The target was a CdiI immunity protein domain-containing protein from Enterobacterales: MFIVYLWDKVVGESITALEDFPGNESFLIRDDRCRYPLLSELSNCDMEIFSDEQLGELREEISNLMRYELSGQDVQDYLLSVIALIDQADSDSKSILFSPF

The starting design was a helical minibinder of 91 residues: SARRRERLRRLMMRLKKKFEAMPPEEQAEFRRKFLFFLHNPGRPGEEYEGMSDEEREEMAESVLRSPEVSVEHLLRAAQAAFLALRALRRQ

Computed backbone of the complex, before any changes:
Amino acid sequence: MFIVYLWDKVVGESITALEDFPGNESFLIRDDRCRYPLLSELSNCDMEIFSDEQLGELREEISNLMRYELSGQDVQDYLLSVIALIDQADSDSKSILFSPF
Amino acid sequence: SARRRERLRRLMMRLKKKFEAMPPEEQAEFRRKFLFFLHNPGRPGEEYEGMSDEEREEMAESVLRSPEVSVEHLLRAAQAAFLALRALRRQ
Repeated sequence: MFIVYLWDKVVGESITALEDFPGNESFLIRDDRCRYPLLSELSNCDMEIFSDEQLGELREEISNLMRYELSGQDVQDYLLSVIALIDQADSDSKSILFSPF
Repeated sequence: SARRRERLRRLMMRLKKKFEAMPPEEQAEFRRKFLFFLHNPGRPGEEYEGMSDEEREEMAESVLRSPEVSVEHLLRAAQAAFLALRALRRQ
């Protein structure tokens, strides 16, 4: 399961975390580097931090997951919460951290 | 190399399974300490960068063989494997 954090990379602290969504690695990890250059960097073995101009790209990739790849209200609601967190990170000049631990 | 990366990946996945078997309180302690290490590798980070693959694998196997493992021992094994994986991404 990935934990998704609002992350302050300057002080090295998590500000908040999204509610747990078991099995989210199954839809967050993408294999298509052309369509999903950022989400294809996710793995069960590593942490990824997205910041600054990457946040707009990440937001678009999550939106594309919702539009074209995935169905189910639970998953859609969760991905909306990811988008809200990205928007907060962008507004506050913070980061998004994906952790497989 | 691709073989070395895949070996470290599998090792990390085995350590992750051990983490997932821990009580929630210990998982939270592990996460907090791992996130701190990510920002401040410090002297432990220097020690792990100096480890051979054999030393790293022996540390992890000691943890994986034990039916009960402390957060500290699991944390050290995971941090060492993580830094090695990160170093391979830079190549």

The target's site combined hydrophobic and aromatic residues (Ile3, Tyr5, Trp7, Ile49, Leu97), loops at Lys9–Val11, Ser43–Met47 and Pro100–Phe101, and the acids Glu41, Asp46 and Glu48. Binder helices 1, 2 and 5 faced it. All structures and binding outcomes were computed from models, and none was measured.

The first candidate changed the binder by p.Phe19Tyr, p.Gly42Glu and p.Arg86Lys. Phe19 had rested on target Phe101, Gly42 had no steady contact, and Arg86 had formed a salt bridge with target Asp46 and a hydrogen bond to the Met47 backbone. Predicted binding was much weaker than for the start, which remained the reference. No reliable pose emerged to explain why.

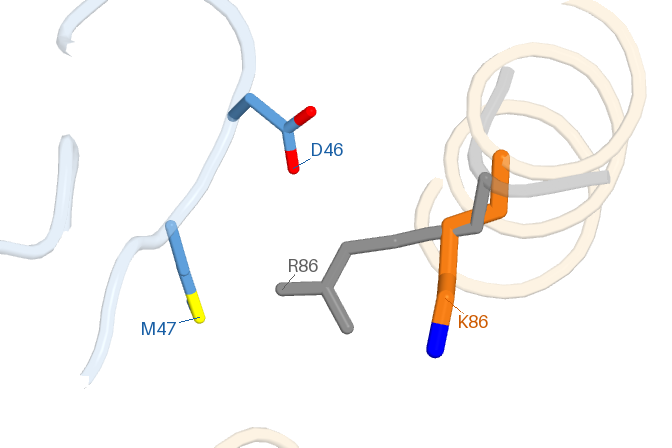
The edit p.Arg86Lys is shown by Asp46 and Met47, with the old side chain gray, the new one orange and target residues blue. The close-ups each come from a single predicted structure, whose polar contacts are dashed; the text counts only contacts that most of the models share.

Next, p.Arg43Gln and p.Gln79Ile replaced residues with no steady target contact. The modelled interaction got much weaker. Neither new residue engaged the target, but hydrogen bonds to its Pro100 and Met47 backbones disappeared, suggesting an indirect effect.

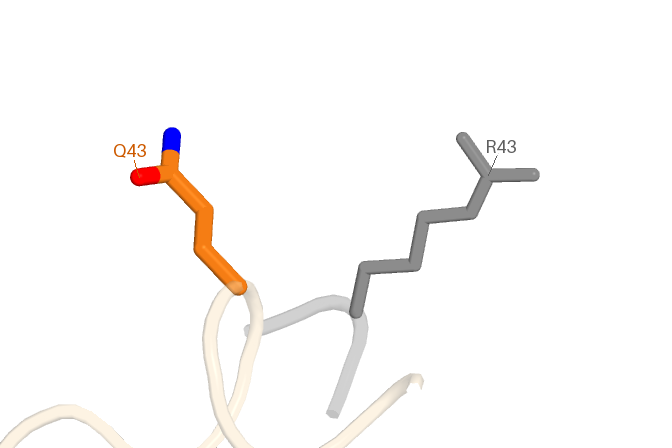
The edit p.Arg43Gln is shown with no target residue in range.

The edits p.Arg9Met and p.Phe82His replaced side chains lying against target Cys45 and Asp46, respectively. This candidate scored above the reference in predicted binding and replaced it. Met9 kept the Cys45 contact, while His82 added a hydrogen bond to Asp46, although binder Arg86 and Arg89 lost their salt bridges to that acid. A polar ring plausibly suited the carboxylate, but the credit belonged to the pair.

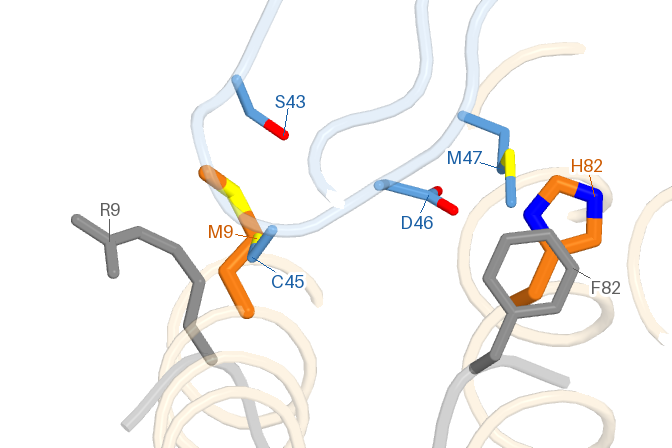
The edits p.Phe82His and p.Arg9Met are shown with target Ser43, Cys45, Asp46 and Met47.

Another candidate combined p.Phe19Tyr, p.Leu38Met and p.Arg89Tyr. The original residues had met target Phe101, Trp7 and Met47, and Glu41 and Glu48, respectively. Predicted binding fell sharply, and the pose was uncertain. Tyrosine could not have replaced arginine's salt bridges to the glutamates, one possible cause.

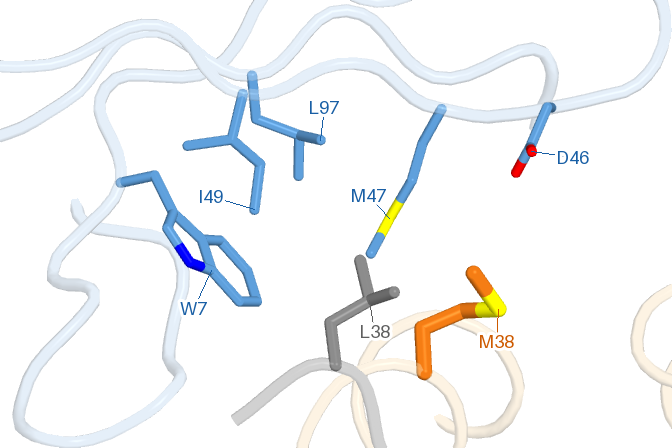
The edit p.Leu38Met is shown with target Trp7, Asp46, Met47, Ile49 and Leu97.

The edit p.Lys16Glu then accompanied p.Leu38Met. Lys16 had hydrogen-bonded to target Asn44 and Pro100 and lain against Phe101, while Leu38 had touched Trp7 and Met47. The pair was expected to hurt greatly, and no dependable pose was found. Glutamate may have been unsuitable because it cannot donate hydrogen bonds to backbone carbonyls.

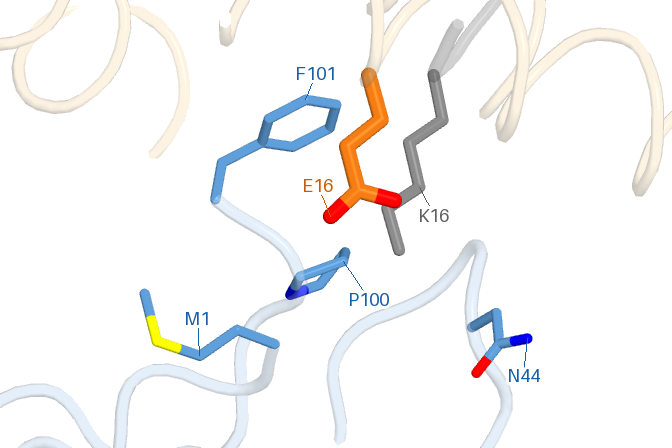
The edit p.Lys16Glu is shown with target Met1, Asn44, Pro100 and Phe101.

On its own, p.Ala78Val enlarged a residue that had made no steady target contact. Predicted binding was stronger, and this became the reference. Val78 reached target Phe101, joining binder Phe19 and Phe30 around it. The added methyl groups probably filled spare room beside the aromatic ring.

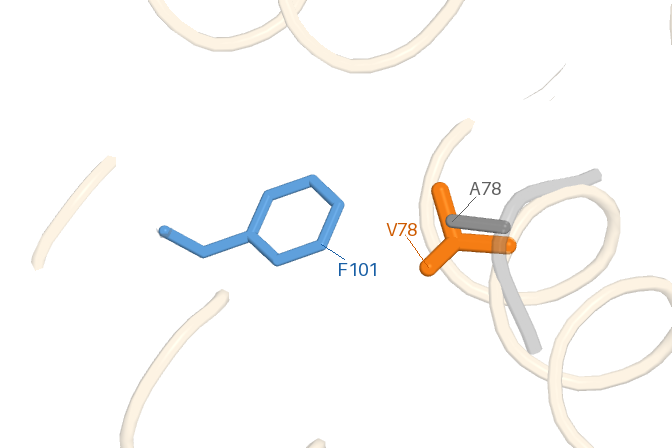
The edit p.Ala78Val is shown with target Phe101.

In helix 5, p.Ala80Leu, p.Ala81Gly and p.His82Trp came together. Only His82 had engaged the target, at Asp46. The candidate scored far below the reference in the prediction. Trp82 kept the hydrogen bond, but binder Phe34 lost target Phe101 and Leu35 lost Leu97. Added bulk, or a helix loosened by glycine, may have shifted the packing.

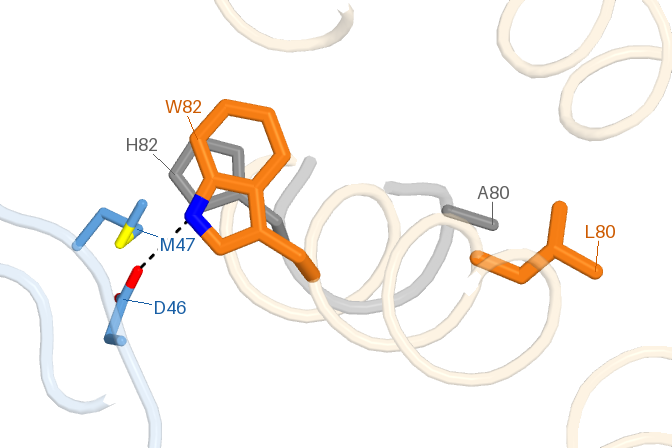
The edits p.His82Trp and p.Ala80Leu are shown with target Asp46 and Met47.

The single edit p.His39Phe replaced a ring that had touched target Trp7 and Val10–Gly12 and hydrogen-bonded to the Lys9 backbone. The modelled interaction weakened greatly. Phe39 retained only Trp7 and Gly12, suggesting that this loop's exposed backbone suited a smaller, polar ring.

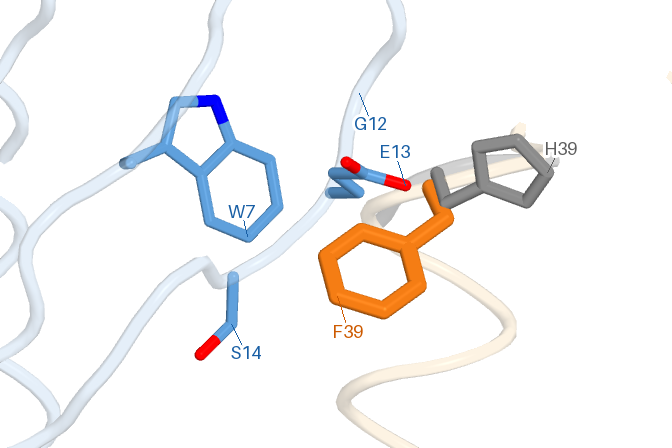
The edit p.His39Phe is shown with target Trp7, Gly12, Glu13 and Ser14.

With p.Arg4Tyr, the edit fell on a residue lacking steady target contact. Predicted binding was far weaker. Tyr4 made no contact either, yet binder Met13 lost target Cys45 and Lys16 lost a hydrogen bond to Asn44. Helix 1 may have shifted, for reasons the contacts did not reveal.

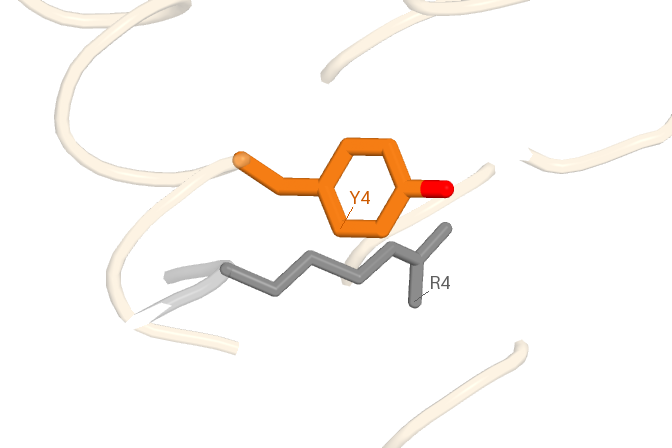
The edit p.Arg4Tyr is shown with no target residue in range.

The edits p.Met9Arg and p.His82Phe restored the starting residues facing target Cys45 and Asp46, while p.Leu38Phe replaced a side chain touching Trp7, Met47 and Ile49. Predicted binding was essentially unchanged, and the reference stood. Phe38 lost Trp7; Phe82 gave up the hydrogen bond but reached Met47. Binder Arg86 regained its salt bridge to Asp46, so gains and losses may have balanced.

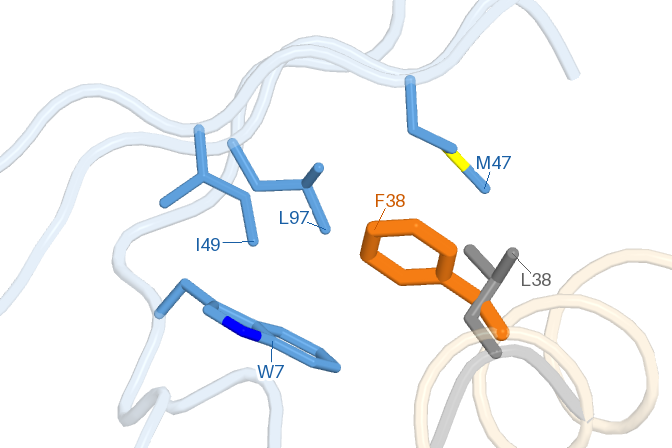
The edit p.Leu38Phe is shown with target Trp7, Met47, Ile49 and Leu97.

The next candidate carried p.Leu35Tyr, p.Val78Leu and p.Arg89Asn. Leu35 had sat against target Tyr5, Trp7 and Leu97, Val78 against Phe101, and Arg89 between Glu41 and Glu48. The combination was expected to hurt substantially. Leu78 kept Phe101, and Tyr35 hydrogen-bonded to Tyr5 but traded Trp7 and Leu97 for Met47. Short, neutral Asn89 lost the salt bridges, which likely contributed.

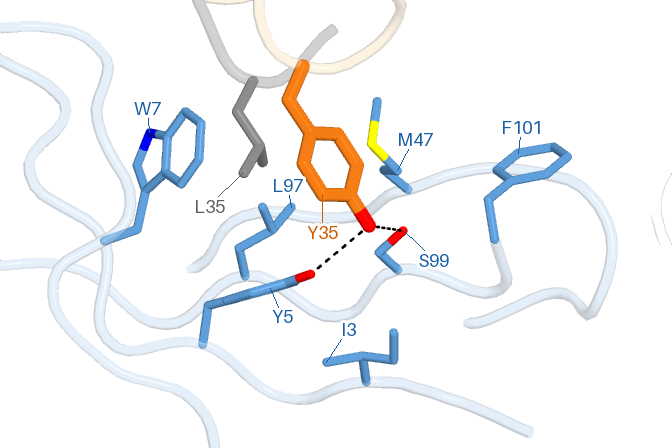
The edit p.Leu35Tyr is shown amid target residues including Tyr5, Trp7, Met47 and Leu97.

The edit p.Met13Ala shortened a side chain lying on target Asn44 and Cys45, and p.His82Trp replaced the histidine bonded to Asp46. Modelled binding dropped steeply. Trp82 preserved the bond, but Ala13 no longer reached the target, presumably leaving that loop less well covered.

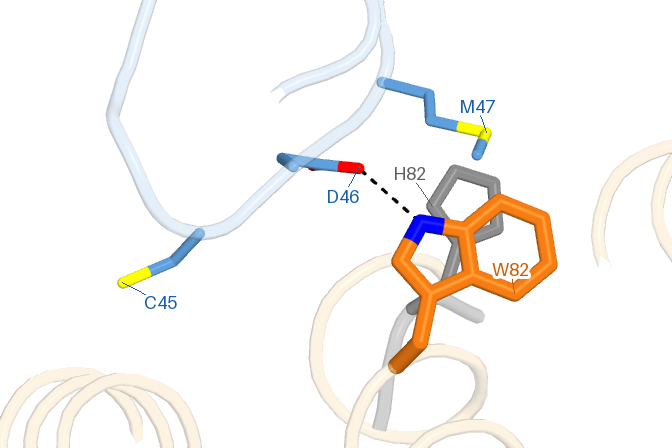
The edit p.His82Trp is shown with target Cys45, Asp46 and Met47.

Both p.Lys16Ser and p.Phe19Lys altered residues touching target Phe101; Lys16 had also bonded to Asn44. This candidate's predicted binding was far below the reference's. Both replacements still touched Phe101, and Ser16 bonded to the Pro100 backbone, but lost Asn44. Serine was probably too short, and lysine a poorer partner for the ring.

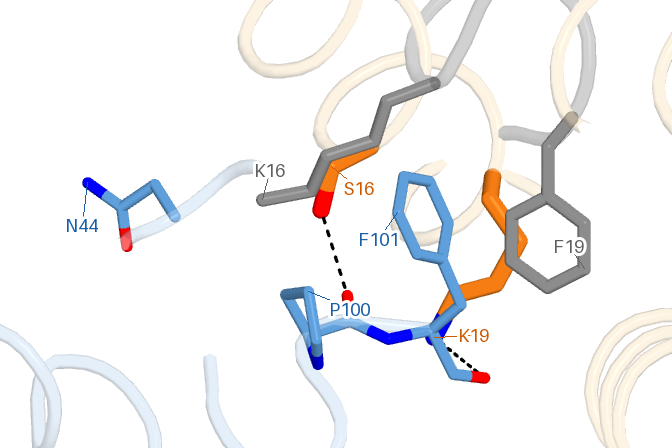
The edits p.Lys16Ser and p.Phe19Lys are shown with target Asn44, Pro100 and Phe101.

Then p.Met9Arg, at the contact with target Cys45, was paired with p.Glu46Ala, at a binder position without steady contact. The modelled interaction got weaker. Arg9 still met Cys45, but binder Leu38 and His39 lost target Trp7. That loss may have mattered, though neither edit could be singled out.

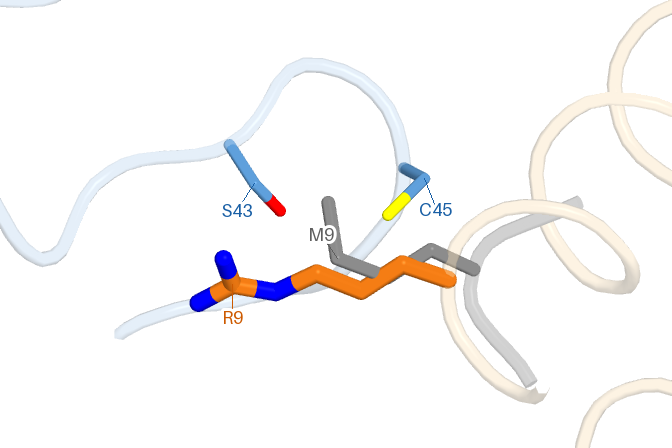
The edit p.Met9Arg is shown with target Ser43 and Cys45.

Tested alone, p.His82Trp again replaced the partner of target Asp46. Predicted binding was weaker. The hydrogen bond survived, but binder Met12 lost Asp46 and Leu35 lost Leu97, as in both earlier tryptophan candidates. The large indole probably displaced neighbouring packing.

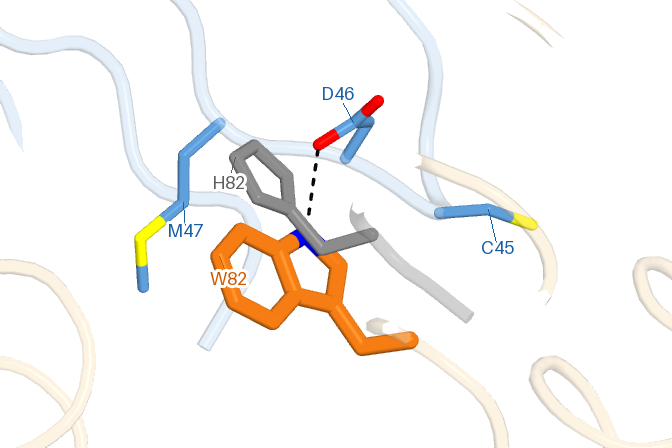
The edit p.His82Trp is shown beside target Cys45, Asp46 and Met47.

The edit p.Gly42Glu was also tried alone, at a position with no steady target contact. It was expected to hurt. Glu42 stayed clear of the target, while binder Phe34 lost Phe101 and His39 lost Trp7. Replacing flexible glycine may have strained the local backbone in this sequence context.

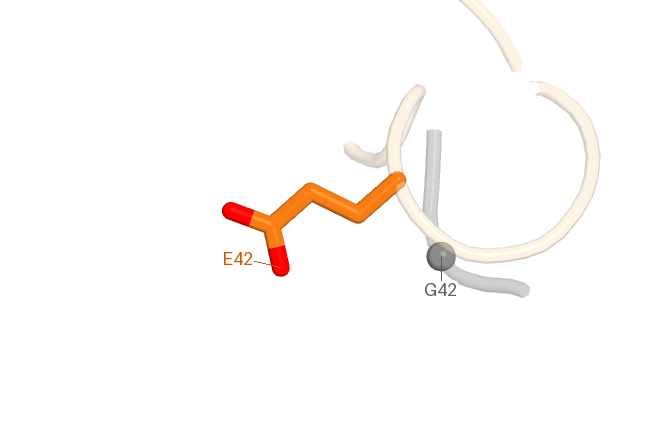
The edit p.Gly42Glu is shown with no target residue in range.

A further candidate combined p.Lys16Arg, p.Phe19His and p.Leu38Pro. Lys16 had engaged target Asn44, Pro100 and Phe101, Phe19 had touched Phe101, and Leu38 had met Trp7, Met47 and Ile49. Predicted binding was much weaker, with no trustworthy pose. Proline could have disrupted helix 2, although the other edits may also have contributed.

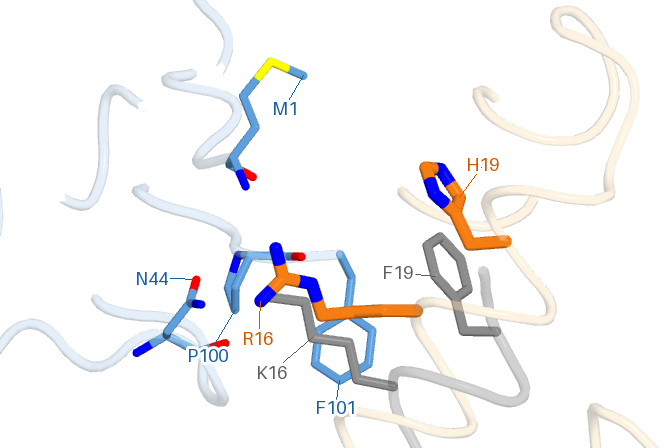
The edits p.Lys16Arg and p.Phe19His are shown with target Met1, Asn44, Pro100 and Phe101.

The edit p.Gly42Glu returned alongside p.Pro44Asn and p.Glu61Ala, all at binder positions without steady target contact. The modelled interaction got stronger, and the edits were kept. None touched the target, but binder Leu35 gained a backbone hydrogen bond with target Trp7, and Phe36 one with Gly12. These came despite His39 losing its bond to target Lys9 and binder Arg5 approaching the like-charged target Arg33. Since Glu42 alone had scored lower, its companions may have let helix 2 settle differently.

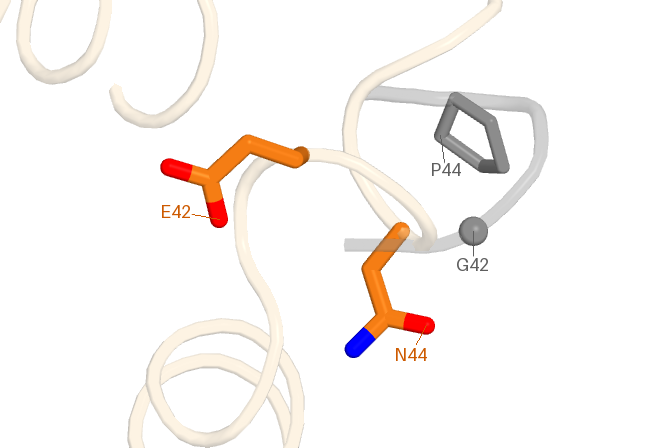
The edits p.Gly42Glu and p.Pro44Asn are shown with no target residue in range.

This candidate was the best overall, with a confidently modelled interface and far stronger predicted binding than the start. It carried p.Arg9Met, p.Gly42Glu, p.Pro44Asn, p.Glu61Ala, p.Ala78Val and p.Phe82His: SARRRERLMRLMMRLKKKFEAMPPEEQAEFRRKFLFFLHNPERNGEEYEGMSDEEREEMAASVLRSPEVSVEHLLRAVQAAHLALRALRRQ

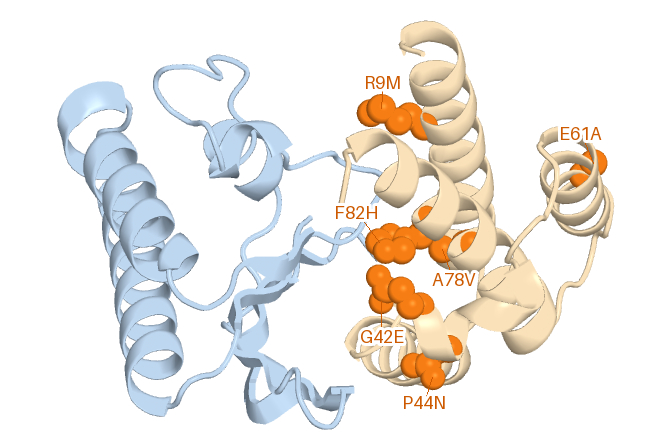
The final complex is shown with the target pale blue, the binder pale orange and side chains differing from the start as orange spheres.

The predictions favored a hydrophobic enclosure for target Phe101, built from binder Phe19, Phe30, Phe34 and a compact valine at 78. Binder Leu35 and Leu38 covered the patch around target Trp7, and methionines at 9, 12 and 13 covered Cys45. The preferred polar partners were binder Lys16 for target Asn44, His39 for the Lys9–Gly12 stretch, Arg89 for Glu41 and Glu48, and His82 for Asp46, though Phe82 was tolerated in one combination.

The clearest edits to avoid, each predicted to hurt alone, were phenylalanine at 39, tryptophan at 82, tyrosine at 4 and unaccompanied glutamate at 42. Replacing Met13, Lys16, Phe19, Leu35 or Arg89 was also disfavored, but only ever in combinations. Positions away from the target could move predicted binding either way, so they were best judged together with their neighbours.